Nanobody replacements against a blue copper protein

The surface covered by this nanobody lay on a blue (type 1) copper domain-containing protein from Alphaproteobacteria. It combined short helical stretches with several loops, and offered methionines, a valine and alanines beside a group of glutamates. The binder's CDR3 and some framework residues lay over the greasier part, while CDR2 faced the glutamates. All structures and changes in binding described here came from computer prediction, and none was measured.

Target sequence: MKPSRRQTLFLMGATAAAGLTAGPALAGSKTIVQVSMWDRGTDAMSSFDMTKPIMLGTKGVAYKDSAPMGFTANKYVIPSGQVEFVVTNTSSVMEHEMLVIPIKDVTRPLPYNKDEARLDEDAAGSLGEVSETEPGGTGRVTLSLKPGTYMLTCNIAGHYAMGMWTLITVI

Starting nanobody: EVQLVESGGGLVQAGGSLRLSCAASGSTVSGNDVGWYRQAPGKQRVVVASIFSRGSIYYSNSVKGRFTISRDNAKNTVYLQMNSLKPEDTAVYYCWLFDAFLGFYWGQGTQVTVSS

This is the structural model for those sequences.
């Protein structure tokens, strides 16, 4: 018995062989970014003047290097695609979190809720987060990022205003 | 001006209990981060317990199961109930508060001495 090659393909390939269905497209490599969420300890935090916030798109940005809270990443320029942030809270006292927010214009303020002392996460377009992490804790988030500028920020009340944010570039 | 005044320290035998109080003024314990540090002679300040503004509670491993942090919003006071005290718990205990509008504060501390 010898079905034609076309018939064989339909009969078998169907089956299956249709290993044609087997492969998802090969995913590109995932970039891993190690991030520390930190503060400079209780003395530095207690001396911060909350009437002079350090917010993107304001004159307060001039004092960013002296912020008592912040983020340190092992990479600040990364390729687009799948990015996994591995985030450790190195504070001995404070809970911190990390939101990832796309930034269209670094000279303009983000949507901010003065009554809650935090960013309006939805209006700012948060893409995802590592939720509130206790002192010494670790968290992870994986996002698909297009080329552009992004902010890593803590949105626990008061922390963004204390300068707890940094910018990264996705290329 | 935010002020924090700790009280309730003292001398106690090992195995005993103490309750520390921290009266806040100029800010509220409700809806803010509050907690306790301690500092033994010649040592760094170390975390004891915290209540974060969203309600989560943290204890250091050295006190977990023996100490309980709480607050009374009507009295604007933070408490630390310390049970099964050990000589290693001997320290000055400091209350702290973080207000998202006013900043970070702590008090002058209260001495706890645990004799064996």
């Amino acid at each position: 018995m010898k079905p034609s090659r076309r018939q064989t393909l339909f009969l078998m390939g169907a089956t299956a062989a249709a290993g044609l269905t087997a492969g998802p497209a090969l995913a590109g490599s995932k970039t891993i970014v190690q991030v520390s969420m930190w503060d400079r300890g209780t003395d530095a935090m207690s001396s911060f003047d909350m009437t002079k916030p350090i917010m993107l798109g304001t004159k307060g940005v001039a004092y960013k290097d002296s912020a008592p809270m912040g983020f340190t990443a092992n990479k600040y320029v990364i390729p687009s695609g799948q990015v996994e942030f591995v985030v450790t809270n190195t504070s001995s006292v404070m809970e911190h979190e990390m939101l990832v927010i796309p930034i269209k214009d670094v000279t303009r303020p983000l949507p901010y809720n003065k009554d809650e002392a935090r960013l309006d996460e939805d209006a700012a377009g948060s893409l995802g987060e590592v939720s509130e992490t206790e002192p010494g804790g670790t968290g992870r988030v994986t996002l698909s990022l297009k080329p552009g500028t992004y902010m890593l920020t803590c949105n626990i009340a008061g922390h963004y205003a204390m300068g707890m944010w940094t910018l990264i570039t996705v290329i | 001006e935010v002020q924090l005044v700790e009280s309730g320290g003292g001398l106690v035998q090992a195995g005993g209990s103490l309750r520390l109080s921290c009266a806040a003024s100029g800010s509220t314990v409700s809806g803010n981060d509050v907690g306790w540090y301690r500092q033994a002679p010649g040592k760094q300040r170390v975390v004891v317990a915290s209540i974060f503004s969203r309600g989560s509670i943290y204890y250091s491993n050295s006190v977990k199961g023996r100490f309980t942090i709480s607050r009374d919003n009507a009295k604007n006071t933070v408490y630390l109930q310390m049970n099964s005290l050990k000589p290693e718990d001997t320290a000055v205990y400091y209350c702290w508060l973080f207000d998202a509008f006013l900043g970070f504060y702590w008090g002058q501390g209260t001495q706890v001495t645990v004799s064996s």

Numbering ran sequentially along each chain, without an antibody scheme. Each mutant was built on the incumbent, the best design up to that point, and compared with it.

The first mutant was F104H. The binder's Phe104, in CDR3, had rested against target Thr42, Met45 and Ser46 in a helical stretch, and against Val93 in a loop. Predicted affinity fell sharply, and the complex could not be modelled with confidence. Histidine kept a flat ring but was smaller and more polar, so it probably made a poor cover for the methionine and valine.

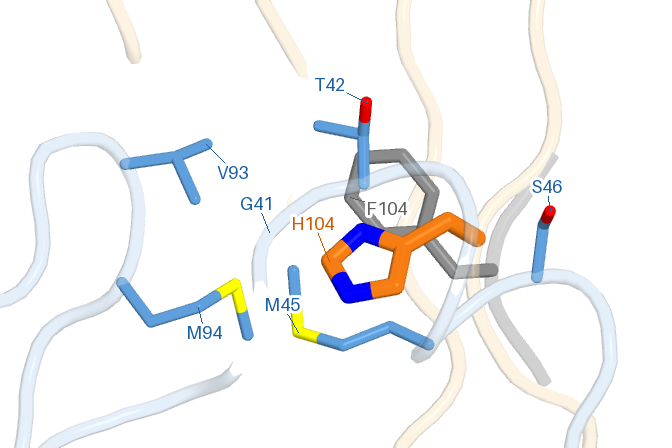
F104H overlaid on the incumbent's pose near target Thr42, Met45, Ser46 and Val93, with the old side chain gray, the new one orange and target residues blue. Throughout, dashed lines are the polar contacts of just the one model drawn; a bond that most other predictions lack is treated as absent in the text.

F104R put a long, positively charged side chain in place of the same ring, beside target Thr42, Met45, Ser46 and Val93. The result was a large fall in predicted affinity, with no reliable binding geometry. Target Asp43 was nearby, but any attraction to it apparently could not repay the loss of the ring. Together, the two mutants suggested that this patch preferred a broad nonpolar side chain.

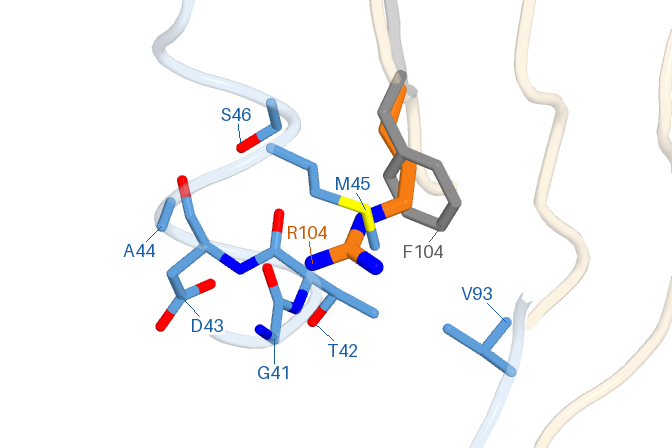
F104R overlaid on the incumbent's pose, near target Thr42, Asp43, Met45, Ser46 and Val93.

R54Q/Y58I/L102G involved two loops of the binder. In CDR2, Arg54 had leaned on target Glu132 and Tyr58 on Glu134, while Leu102 in CDR3 had only grazed Met50. Predicted affinity dropped steeply, and the binder's placement became uncertain. A charge, an aromatic ring and a branched side chain had gone at once, and the new glycine may have loosened CDR3, so no single replacement could be blamed.

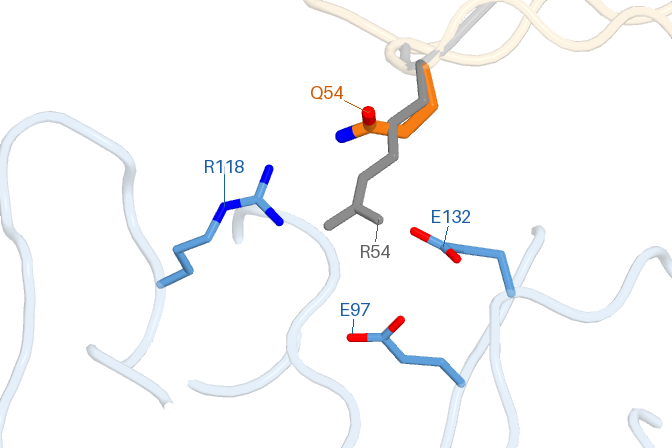
R54Q overlaid on the incumbent's pose, near target Glu97, Arg118 and Glu132.

G103N added a side chain at the binder's Gly103, a CDR3 residue that had just brushed target Met50. Predicted affinity fell a long way, and no trustworthy complex emerged. So light a contact did not explain so large an effect. Glycine can fit tight spaces and adopt backbone angles that other residues find costly, and the loop may have depended on either property.

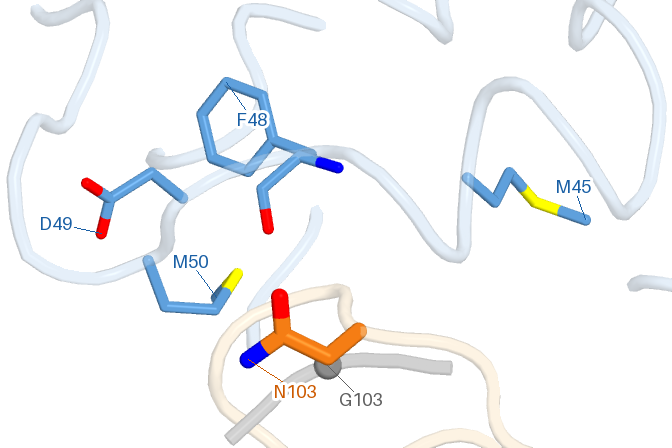
G103N overlaid on the incumbent's pose, near target Met45, Phe48, Asp49 and Met50.

F101V exchanged the binder's Phe101, a CDR3 ring that had lain against target Ala117, for a small branched side chain. There was a steep fall in predicted affinity, and the model could not settle on a docking arrangement. Valine was still hydrophobic, so that property alone was evidently insufficient. It may have lacked the reach or flat shape needed to meet this target loop.

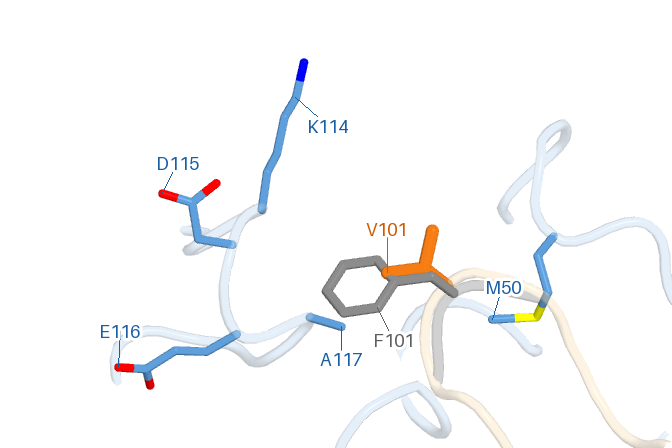
F101V with target Lys114, Asp115, Glu116 and Ala117.

S56R lengthened the binder's Ser56, a CDR2 residue that had formed a hydrogen bond with target Glu95. Predicted affinity rose, and this mutant became the incumbent. Arg56 made a salt bridge with Glu95 and a hydrogen bond to the backbone of Glu132, and the binder's Arg54 gained a salt bridge with target Glu97. A long, positive hydrogen-bond donor plausibly suited this acidic patch, since it could pair with a carboxylate and reach the backbone beyond.

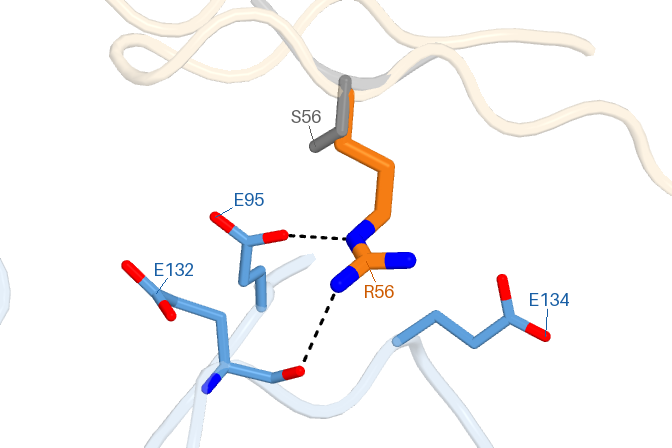
S56R with target Glu95, Glu132 and Glu134.

R56S/A100P/L102G restored the serine and altered CDR3. The binder's Arg56 had engaged target Glu95 and the Glu132 backbone, Ala100 had sat against Ala157, and Leu102 had skimmed Met50. Predicted affinity fell heavily. Ser56 was left with a hydrogen bond to Glu95, Pro100 touched both Ala117 and Ala157, and Gly102 remained marginally in contact with Met50. Giving up the salt bridge probably contributed, though the effects of the CDR3 replacements could not be separated from it.

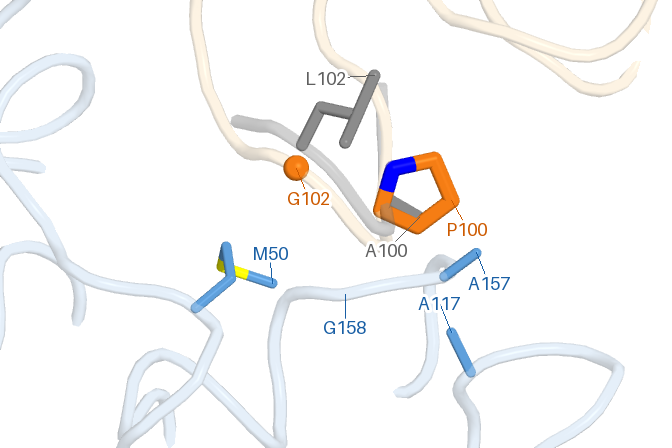
A100P and L102G with target Met50, Ala117, Ala157 and Gly158.

R54S shortened the binder's Arg54. In the incumbent it had formed salt bridges with target Glu97 and Glu132, lain against Glu132 and hydrogen-bonded to the Asn155 backbone, while sitting close to the positive Arg118. Predicted affinity was essentially unchanged, and the incumbent stayed. Ser54 made only a faint contact with Glu95. The arginine's attractions may have been offset by repulsion from Arg118 and the cost of shedding water, a reminder that a well-connected residue need not contribute much overall.

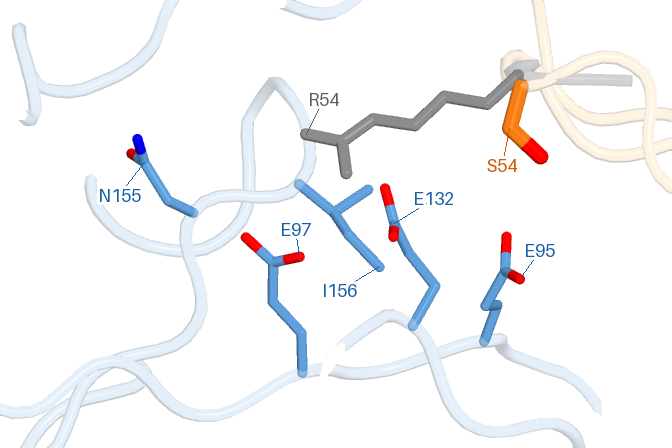
R54S with target Glu95, Glu97, Glu132 and Asn155.

In R54K/F98W/G103I, the binder's Arg54 had bridged to target Glu97 and Glu132, Phe98 in CDR3 had nestled against Met94, His159 and Met162, and Gly103 had lain at the edge of Met50. Predicted affinity fell markedly, leaving no dependable model of the complex. Since position 54 had tolerated serine, the added bulk in CDR3 was the likelier cause. Tryptophan might have crowded the methionines, or isoleucine might have distorted the loop.

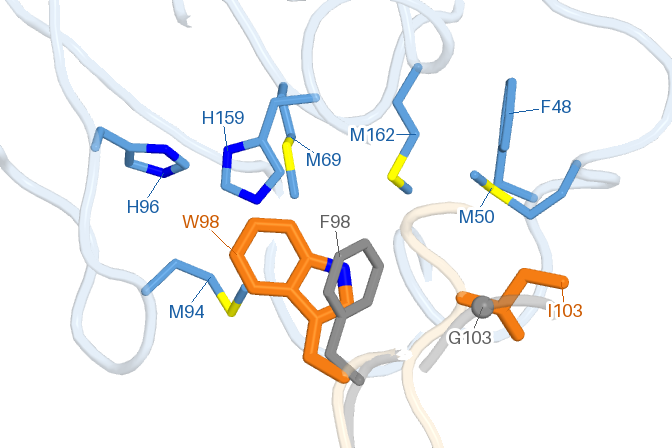
F98W and G103I overlaid on the incumbent's pose, near target Met50, Met94, His159 and Met162.

D33S/Y58F/F101Y/G103R spanned all three CDRs. The binder's Asp33 had lightly touched target Met94, Tyr58 had covered Glu134 and Pro135, Phe101 had met Ala117, and Gly103 had brushed Met50. A large fall in predicted affinity followed, with the binding mode unresolved. The aromatic replacements only removed or added a hydroxyl, whereas arginine at 103 was a drastic change. That made it a reasonable suspect in light of G103N, although this mutant did not isolate it.

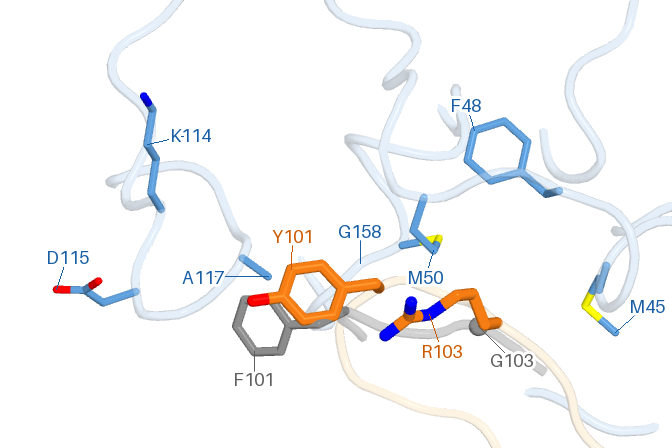
F101Y and G103R overlaid on the incumbent's pose, near target Met50, Lys114, Asp115 and Ala117.

S50R/R56K/Y58F/G103Y fell mostly within CDR2. The binder's Ser50 had grazed target Val93, Arg56 had held Glu95 and the Glu132 backbone, Tyr58 had rested on Glu134 and Pro135, and Gly103 had been near Met50. Predicted affinity plunged, and the binder could not be placed with any certainty. Lysine kept the charge at 56 but lacked arginine's broad hydrogen-bonding head. Large side chains also replaced small ones at 50 and 103, and any of these could have been responsible.

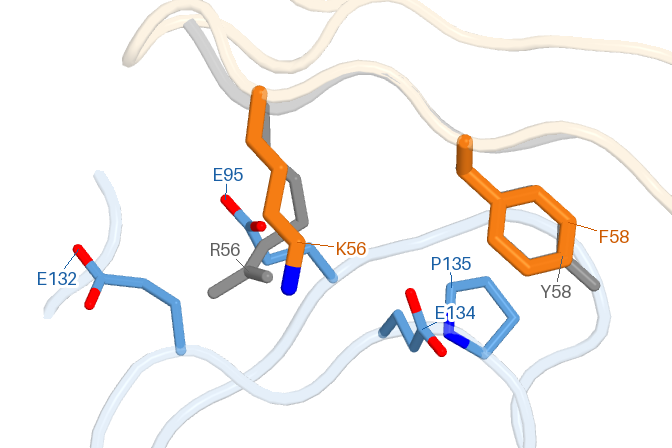
Y58F and R56K overlaid on the incumbent's pose, near target Glu95, Glu132, Glu134 and Pro135.

A100S added a hydroxyl to the binder's Ala100, whose methyl group had met target Ala157. Predicted affinity fell, though less than in the other losses. Ser100 still touched Ala157, but over in CDR2, Arg54 lost its salt bridge with target Glu97 and its close fit against Glu132. The hydroxyl may have been unwelcome against a nonpolar neighbor. The changes at Arg54 could have reflected a small shift of the binder, but were a doubtful explanation given the neutral R54S result.

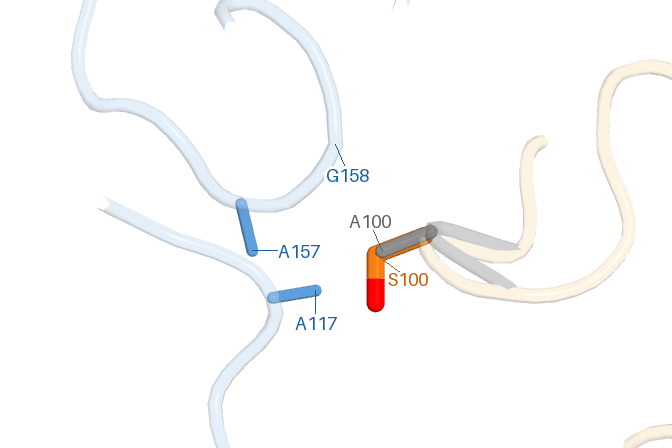
A100S with target Ala117, Ala157 and Gly158.

R56N/Y58L/A100H replaced the binder's Arg56, partner of target Glu95 and the Glu132 backbone, along with Tyr58, which had lain over Glu134 and Pro135, and Ala100, which had abutted Ala157. Predicted affinity went down sharply, and the modelled complex was unreliable. Asparagine could not form a salt bridge, and histidine was possibly too large or polar for the space by Ala157. Their shares, and that of the leucine, remained unknown.

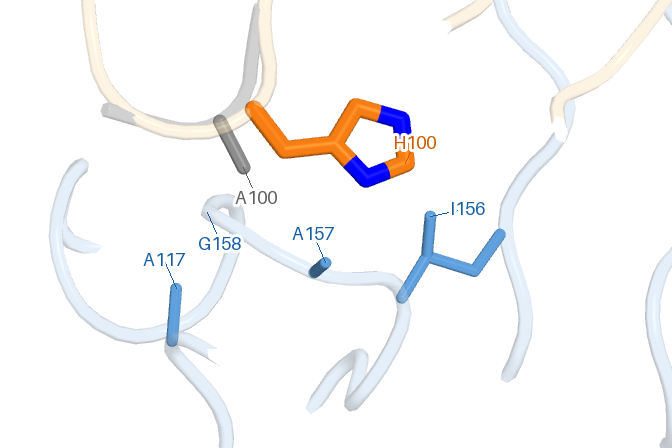
A100H overlaid on the incumbent's pose, near target Ala117, Ile156, Ala157 and Gly158.

R54S/R56H/Y58R/F101H reworked the CDR2 face and one CDR3 ring. The binder's Arg54 had paired with target Glu97 and Glu132 and Arg56 with Glu95, while Tyr58 had touched Glu134 and Pro135, and Phe101 had touched Ala117. Predicted affinity rose, making this the new incumbent. Ser54 and His56 both hydrogen-bonded to Glu95, with His56 also lying against it, and Arg58 rested on Pro135. His101 kept the Ala117 contact and added hydrogen bonds to the backbone of Lys114 and Asp115. The binder's framework Val47 also came against target Val93.

Histidine at 101 plausibly preserved the flat shape that valine had lacked while adding polar contacts, and Arg58 kept a positive charge near the glutamates. The gain belonged to the combination, however, since only R54S had been tried alone, with little effect.

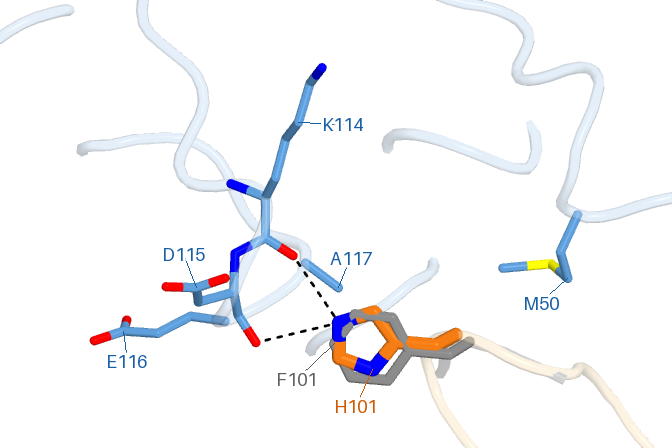
F101H with target Lys114, Asp115, Glu116 and Ala117.

N32K/H56R/A100P included the binder's Asn32, a CDR1 residue without a consistent target contact. His56 had been hydrogen-bonded to target Glu95, and Ala100 had touched Ala157. Predicted affinity rose, and this mutant replaced the incumbent. Arg56 formed a salt bridge with Glu95 and leaned on Glu134, Pro100 kept the Ala157 contact, and Lys32 found no stable partner. The arginine's return agreed with the earlier S56R gain, and proline may have stiffened CDR3 while staying nonpolar. Proline had also appeared in a losing combination, so its own contribution was uncertain.

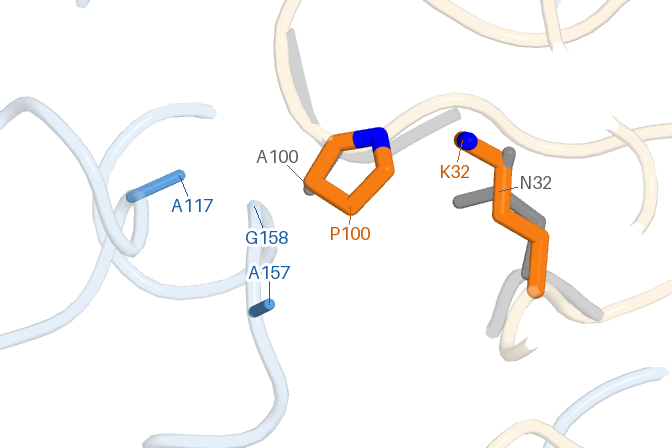
A100P and N32K, with target Ala117, Ala157 and Gly158.

That mutant was the best design overall. It differed from the start by N32K/R54S/S56R/Y58R/A100P/F101H, and had a much higher predicted affinity and a confidently modelled interface.

Final nanobody: EVQLVESGGGLVQAGGSLRLSCAASGSTVSGKDVGWYRQAPGKQRVVVASIFSSGRIRYSNSVKGRFTISRDNAKNTVYLQMNSLKPEDTAVYYCWLFDPHLGFYWGQGTQVTVSS

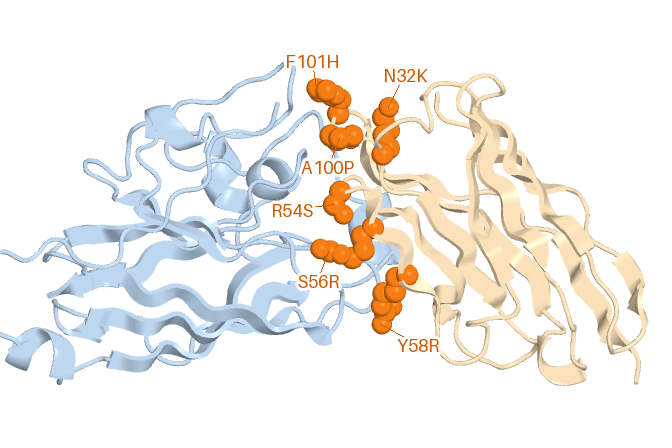
The whole final complex, with the target pale blue, the binder pale orange and the side chains that differ from the start as orange spheres.

For this target, the predictions favored a nonpolar CDR3 core with polar contacts around it. The binder's Phe104 covered target Thr42, Met45 and Ser46, Phe98 lay against Met94, Gly158, His159 and Met162, and Trp96 met Val93. In CDR2, Phe52 contacted target Met94, Glu95 and Pro135. From the framework, Tyr37 touched target Thr42 and Arg45 formed a salt bridge with Asp43. Of these binder residues, only Phe104 had been tested alone.

At the acidic patch, the predictions favored arginine at binder position 56, paired with target Glu95, while serine sufficed at 54 and arginine was accommodated at 58. In CDR3 they favored alanine or proline at 100 and a flat ring at 101, where the best design's histidine also reached the target backbone. They argued against histidine or arginine at 104, valine at 101, serine at 100 and replacing Gly103, as every mutant that lost this glycine had far lower predicted affinity.